User: The target is a STAS domain-containing protein from Gammaproteobacteria.

Target sequence: MAHSVDFNLPENMTIANIHSMHEEFEALVDKQDCDEVVLKGEGVVRADTAGLQLLVAFVQATKERQINVTWDHPSEKLCKAAEILGVASYIGIH

Starting minibinder: SKEELKKELEEFIERFKELAKEAGYGLKTPVEPDKMMKVVEKIEKEMPSFSEFINELYLAVNLAKNLGQKVKVIQLVKALELAFN

Co-folded model of the target and the binder:
């Protein structure tokens, strides 16, 4: 049975928030019984390499578990950071 | 101050570009992460007090390595500007 869960990305996807983001992502991939995660990115105003590295690791973990990741309104700031770091295609941002 | 940080960032970026150019890497040259890391190590030796900028370079090059991608100097410059500008 298909289950979808929403996840709101924090305003700051930066090294300062990485521990909290990591714990939430682990809960999604290890403890949720879901087939899809919808990443809500419209509130993201800042993202650095550490934040995007964590997103890449999350996407890798979902692929290993056959969990689909889709986006709900990735912010312009998030899209630009992903393009700069060369990870946009990998995490499904265009 | 914001103005002082901006000047330090500009100084660091210009020196990084110079070191990369000395290694044969233009702004858009795709470089293997392990080779680019040698440039990062070189600027770390020259400018050790810029530790936050150096750490950002290590993170960005390691991200490319983890994904099996080559990395460009322009990507690293933009990653610094994204983090500190």
């Amino acid at each position: 049975m298909a289950h979808s869960v929403d996840f709101n990305l924090p305003e700051n996807m930066t090294i300062a928030n990485i521990h909290s983001m990591h714990e939430e992502f682990e809960a999604l991939v290890d403890k949720q019984d879901c087939d899809e995660v919808v990443l809500k990115g419209e509130g993201v105003v800042r993202a650095d390499t550490a934040g995007l590295q964590l997103l890449v690791a999350f996407v890798q973990a979902t692929k290993e578990r056959q969990i689909n990741v889709t986006w709900d309104h990735p912010s312009e700031k998030l899209c630009k950071a992903a393009e700069i770091l060369g990870v946009a295609s990998y995490i499904g941002i265009h | 101050s914001k103005e002082e940080l901006k000047k330090e960032l500009e100084e660091f970026i210009e020196r990084f570009k110079e070191l990369a150019k000395e290694a044969g890497y233009g702004l858009k040259t795709p470089v293997e992460p392990d080779k680019m890391m040698k440039v990062v190590e070189k600027i770390e030796k020259e400018m050790p007090s810029f530790s936050e900028f150096i750490n950002e370079l290590y993170l960005a090059v390691n991200l490319a390595k983890n994904l099996g991608q080559k990395v460009k100097v322009i990507q690293l410059v933009k990653a610094l500007e994204l983090a500190f500008n």

Every structure and binding outcome here comes from computation, not experiment.

Tell me if the binder mutation A60I compromises binding.

Reply: Yes, predicted binding is compromised. Ala60, on binder helix 3, only grazes target Thr49, and with isoleucine there is no reliable pose. The added bulk may be hard to accommodate in this sequence.

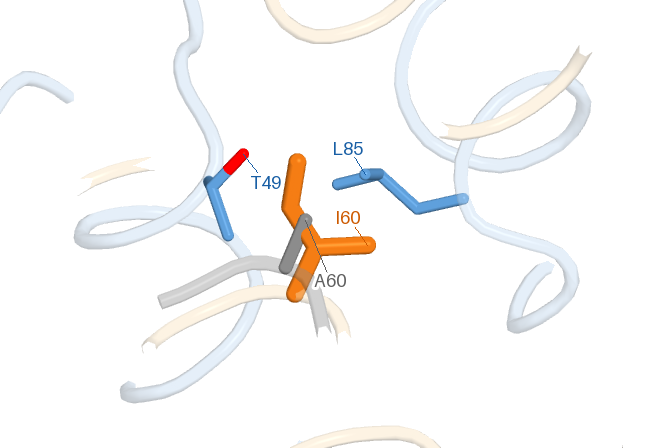
A60I beside target Thr49 and Leu85, with the old side chain gray, the new one orange and target residues blue. The close-ups each come from a single predicted structure, whose polar contacts are dashed; some don't hold up in repeat predictions, and the text doesn't count them.

User: Evaluate the effect of A60Q, Q75M and L82N together on affinity.

Reply: Predicted affinity drops sharply. On binder helix 4, Leu82 rests against target Ala81, while Gln75 brushes target Ile84, Leu85 and Gly86. The variant cannot be placed with confidence. Losing a hydrophobic contact may contribute, but no single mutation can be blamed.

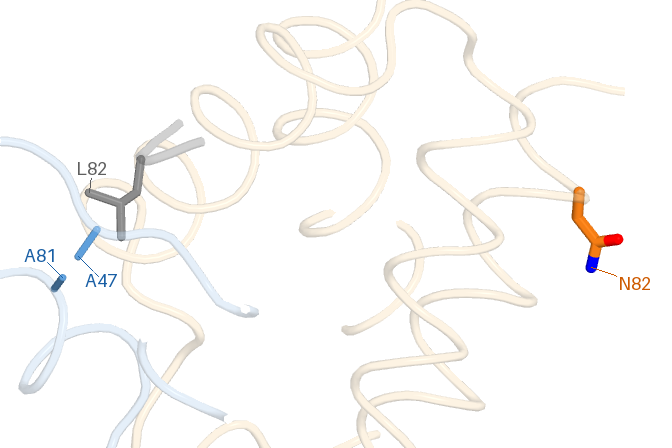
L82N laid onto the earlier pose, near target Ala47 and Ala81.

User: Say we engineer Q75D into the binder. Gain, loss or no real change?

Reply: A predicted loss. Gln75's light contact with target Ile84, Leu85 and Gly86 gives way to an uncertain pose. A short, charged side chain probably suits this nonpolar patch poorly.

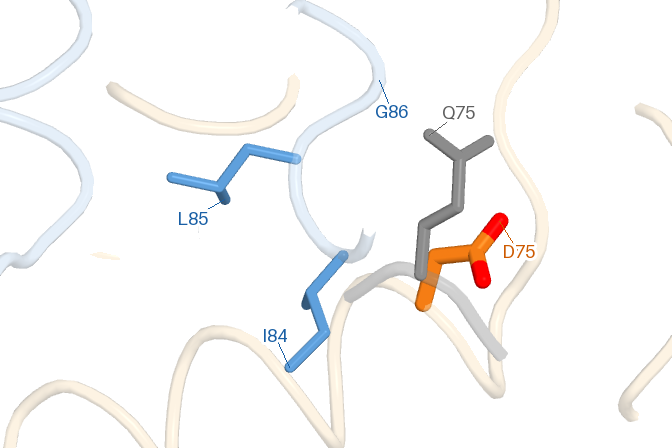
Q75D near target Ile84, Leu85 and Gly86.

User: Does binding get worse or better with K78E?

Reply: Better, the predictions say. Lysine and glutamate at this helix 4 position both lie against target Ile84, so the contacts don't explain the gain. Reversing the charge may ease repulsion from target Lys77 and Lys80. K78E joins the parent sequence, on which further variants are built.

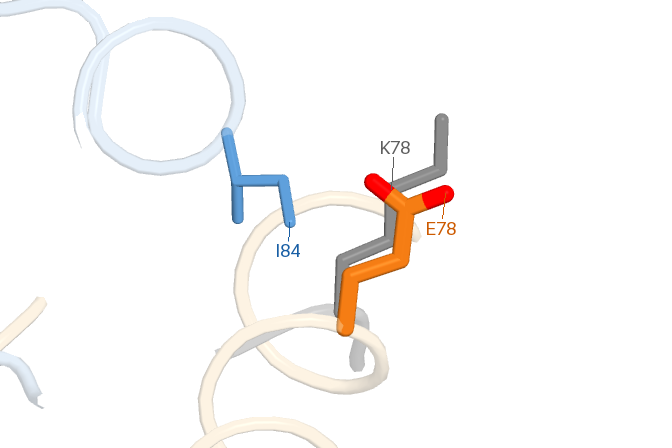
K78E beside target Ile84.

User: Tell me if A79M compromises binding.

Reply: It doesn't; it greatly strengthens predicted binding. Ala79, on binder helix 4, scarcely reaches target Thr49, Ile84 and Leu85, whereas methionine nestles against target Asp48, Ala81, Ile84 and Leu85. Its long, flexible side chain probably fills space that alanine leaves empty.

Binder Glu56 also gains packing and a backbone hydrogen bond with target Thr49, and binder Leu82 reaches target Lys77. Binder Leu63 and Leu67 lose target Val87, and Leu63 also loses target Gln53. The parent sequence takes on A79M.

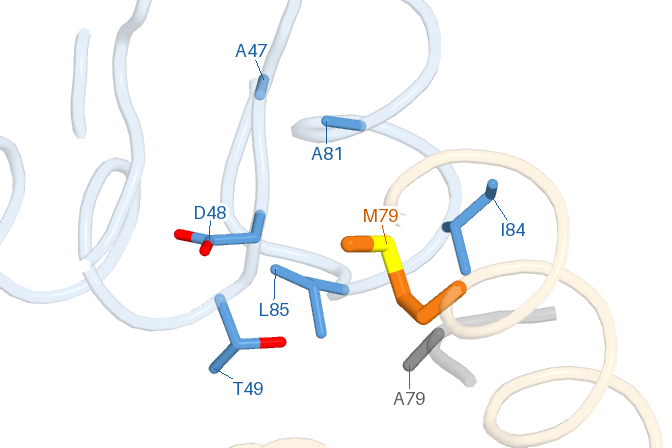
A79M among target Ala47, Asp48, Thr49, Ala81, Ile84 and Leu85.

User: Evaluate the effect of L5F on affinity.

Reply: There is no discernible effect on computed affinity. Neither residue at this helix 1 position keeps steady contact with the target. Binder Ala60 gains a contact with target Thr49, but the mutation is not kept.

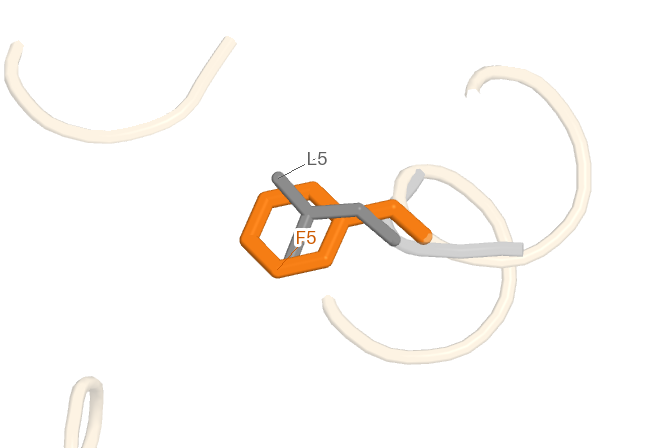
L5F, with no target residue close enough to be drawn.

User: Say we combine L59Y, Q69E and L82M. Gain, loss or no real change?

Reply: A large predicted loss. Binder Tyr59, on helix 3, keeps leucine's contacts with target Thr49 and Ala50 and adds Ile15. In the binder's loop, Glu69 loses glutamine's hydrogen bond to the backbone of target Gly86. Binder Met82 keeps target Lys77 and Lys80 but trades Ala47 and Ala81 for Ile84. Either of those lost interactions could matter, but this variant cannot separate them.

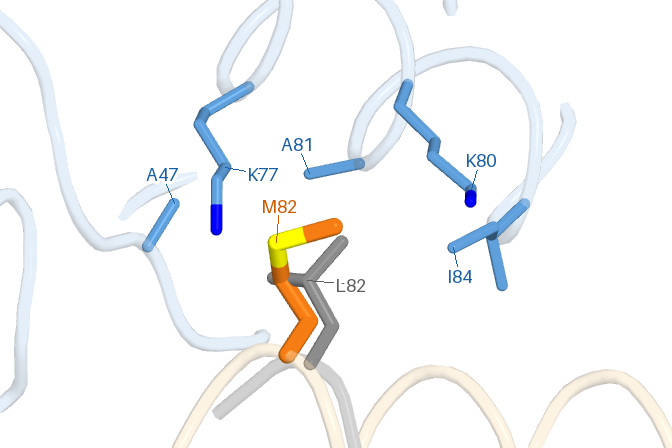
L82M near target Ala47, Lys77, Lys80, Ala81 and Ile84.

User: Is binding worse or better with E56N?

Reply: Much worse, as modelled. Glu56, on binder helix 3, lies against target Thr49 and hydrogen-bonds to both its side chain and its backbone. Asparagine retains only the side-chain bond. The carboxylate's hold on the backbone seems to be worth more than relief from the like charge of nearby target Asp48.

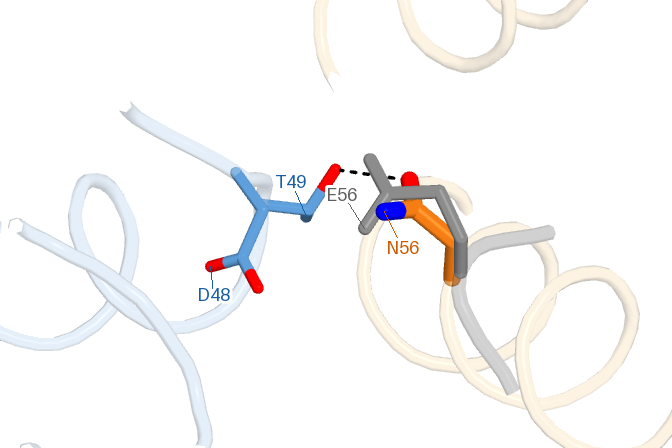
E56N beside target Asp48 and Thr49.

User: Tell me if Q69L compromises binding.

Reply: No, predicted binding is intact. Leucine gives up the hydrogen bond to target Gly86 and only skims that residue and Leu85. The bond appears dispensable, or is offset by new packing elsewhere, such as binder Leu67 against target Val56. The parent sequence stays as it is.

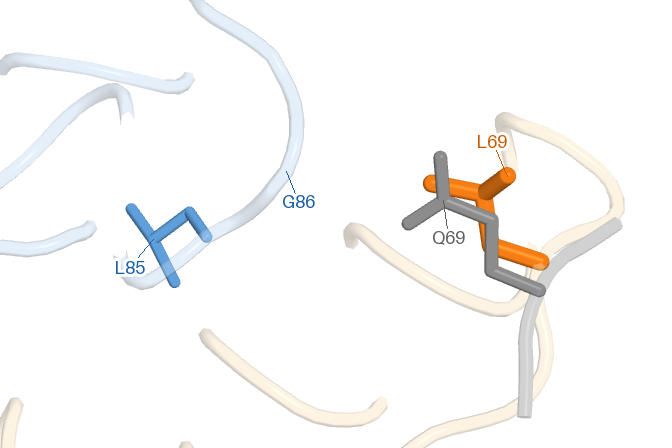
Q69L near target Leu85 and Gly86.

User: Evaluate what E56R does to affinity.

Reply: Expected affinity falls steeply. In place of glutamate's hydrogen bonds to target Thr49, there is no dependable pose at all. Arginine might look like a partner for target Asp48, but its side chain cannot accept hydrogen bonds as a carboxylate does, which is probably what this site needs.

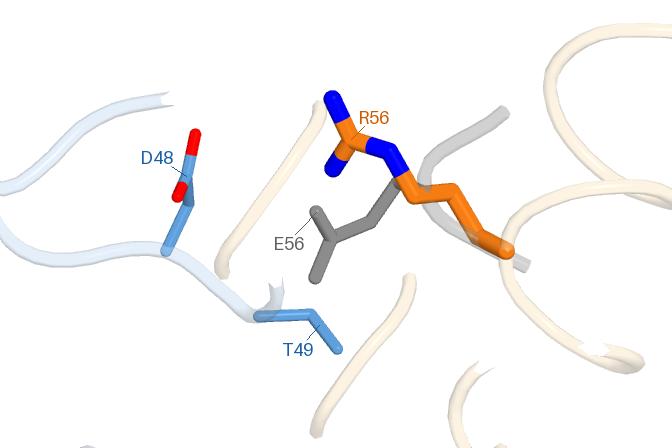
E56R beside target Asp48 and Thr49.

User: Say we introduce L82E. Gain, loss or no real change?

Reply: A large loss in modelled binding. Binder Leu82 sits against target Ala47, Lys77, Lys80 and Ala81. Glutamate forms salt bridges with both lysines and reaches target Ile84, but leaves the alanines. Exposed salt bridges compete with water, and here they apparently cannot replace leucine's nonpolar fit.

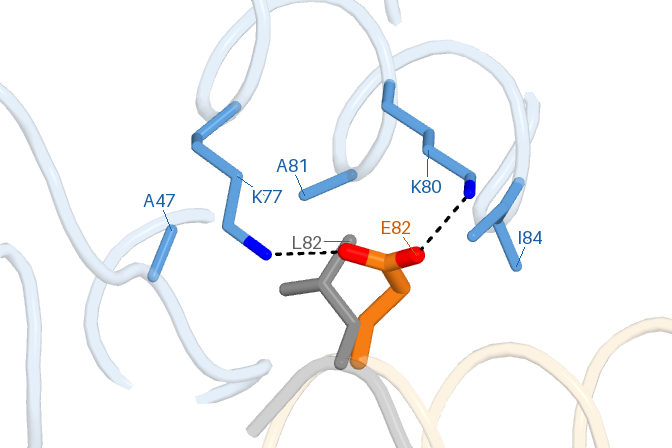
L82E among target Ala47, Lys77, Lys80, Ala81 and Ile84.

User: Does binding get worse or better with A60I, E78V and L82A together?

Reply: Far worse, by prediction. In the parent sequence, Ala60 grazes target Thr49 and Leu85, Glu78 leans on target Ile84, and Leu82 covers the patch around target Ala81. The variant has no trustworthy pose. Shrinking the leucine plausibly leaves a gap, although the other mutations may share the blame.

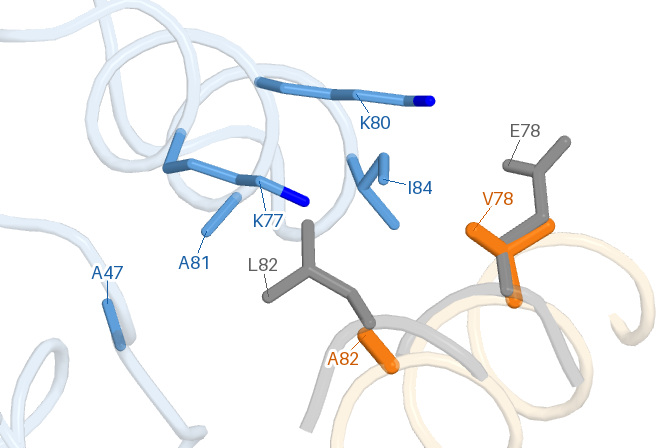
L82A and E78V near target Ala47, Lys77, Lys80, Ala81 and Ile84.

User: Tell me if Q75L compromises binding.

Reply: Yes, predicted binding is badly compromised. In the current parent sequence, Gln75 hydrogen-bonds to the backbone of target Ile84. Leucine cannot, and meets target Val56 instead. The binder shifts, and its Leu82 loses target Ala47 and Lys77. Glutamine's amide may hold helix 4 in register by donating a hydrogen bond, something the earlier aspartate cannot do either.

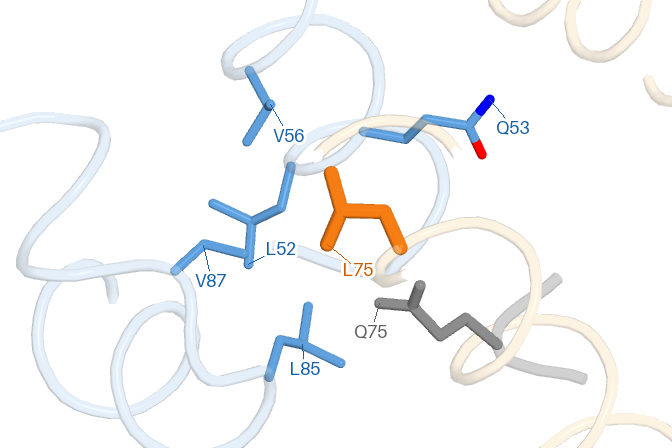
Q75L with the old binder laid onto the new pose, near target Leu52, Gln53, Val56, Leu85 and Val87.

User: Evaluate the effect of E56D on affinity.

Reply: Computed affinity is about the same. Aspartate loses glutamate's packing against target Thr49 but keeps the hydrogen bonds to its side chain and backbone, still close to target Asp48. Set beside asparagine and arginine, this suggests that the carboxylate matters more than side-chain length. The parent sequence keeps Glu56.

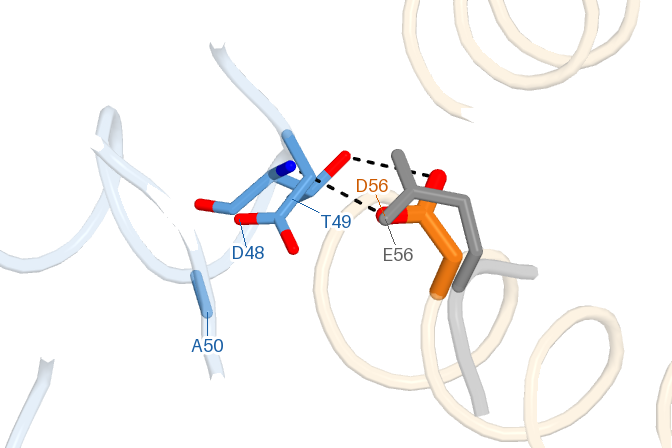
E56D beside target Asp48, Thr49 and Ala50.

User: Say we make L59Y alone. Gain, loss or no real change?

Reply: No real change is predicted, so the binder keeps Leu59. Tyrosine preserves the contacts with target Thr49 and Ala50 and adds Ile15 and Gln53, without evident benefit. This points to Q69E, L82M or the combination as the trouble in the earlier variant containing L59Y.

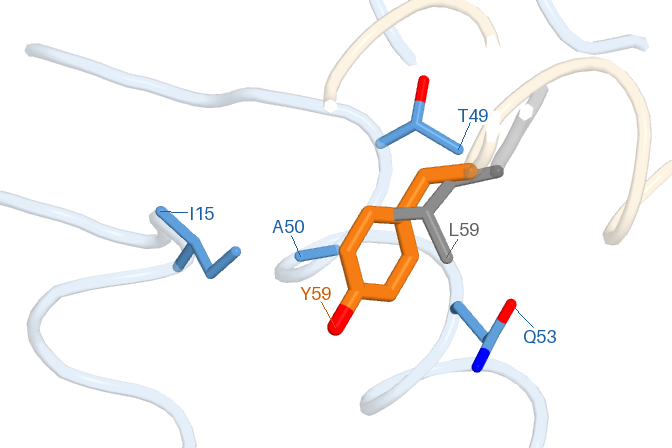
L59Y near target Ile15, Thr49, Ala50 and Gln53.

User: Is binding worse or better with E56N, A60R and L63F?

Reply: It is predicted to be much worse. These helix 3 mutations replace Glu56, bonded to target Thr49, along with Ala60 and Leu63, both next to target Leu85. No convincing pose emerges. E56N is damaging alone and could be enough, so the effects of the bulky arginine and phenylalanine remain unknown.

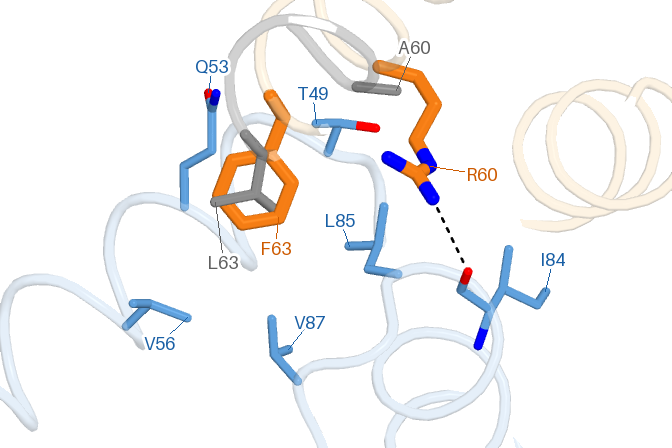
L63F and A60R near target Thr49, Gln53, Val56, Ile84, Leu85 and Val87.

User: Tell me if F12I, A60I and Q69M together compromise binding.

Reply: They don't; predicted binding strengthens, and all three enter the parent sequence. Binder Ile60 presses against target Thr49 and Leu85, which alanine only grazes. Binder Met69 loses the hydrogen bond to target Gly86 and just brushes it and Leu85, while position 12, on binder helix 1, has no steady target contact before or after. Binder Leu63 gains target Gln53, and binder Leu82 gains target Ile84.

The isoleucine's packing at position 60 is a tempting explanation, yet A60I alone harms the starting design. Its effect may depend on K78E and A79M or on the accompanying mutations, so none can take sole credit.

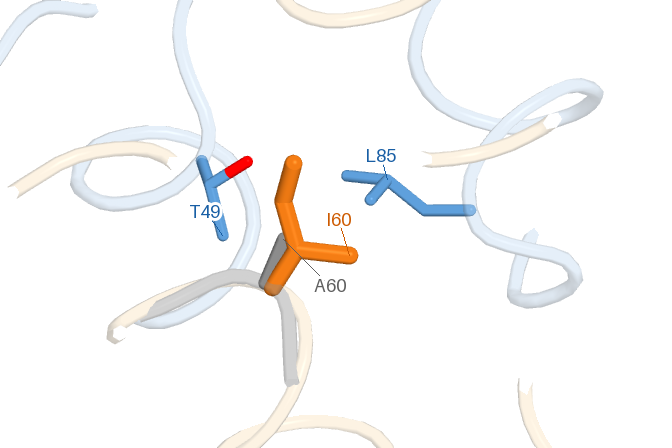
A60I beside target Thr49 and Leu85.

User: Which design is best overall?

Reply: The one carrying F12I, A60I, Q69M, K78E and A79M, which has a confidently modelled interface and is predicted to bind far better than the start.

Final sequence: SKEELKKELEEIIERFKELAKEAGYGLKTPVEPDKMMKVVEKIEKEMPSFSEFINELYLIVNLAKNLGMKVKVIQLVEMLELAFN

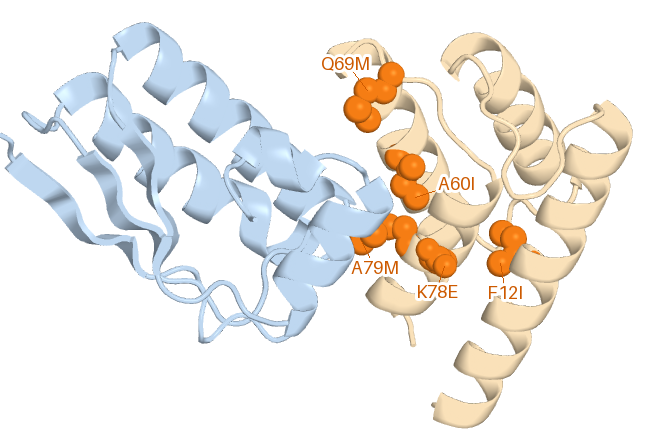
The whole final complex, with the target pale blue, the binder pale orange and side chains that differ from the start as orange spheres.

User: What does this target want from a binder?

Reply: The predictions favor hydrophobic packing from binder helices 3 and 4, anchored by hydrogen bonds to the target's backbone. The anchors are glutamate or aspartate at binder position 56, facing target Thr49, and glutamine at 75, facing target Ile84. For packing, they favor methionine at 79, against target Ala81, Ile84 and Leu85, and leucine at 82, reaching target Ala47 and Ala81.

Elsewhere on the binder, glutamate is preferred to lysine at 78, and isoleucine fits at 60 in the final combination. Leucines at 63 and 67 extend the packing, position 59 accepts leucine or tyrosine, and 69 can do without its hydrogen bond.

The predictions argue against removing the carboxylate at 56, replacing Gln75 with aspartate or leucine, and trading Leu82's nonpolar fit for salt bridges.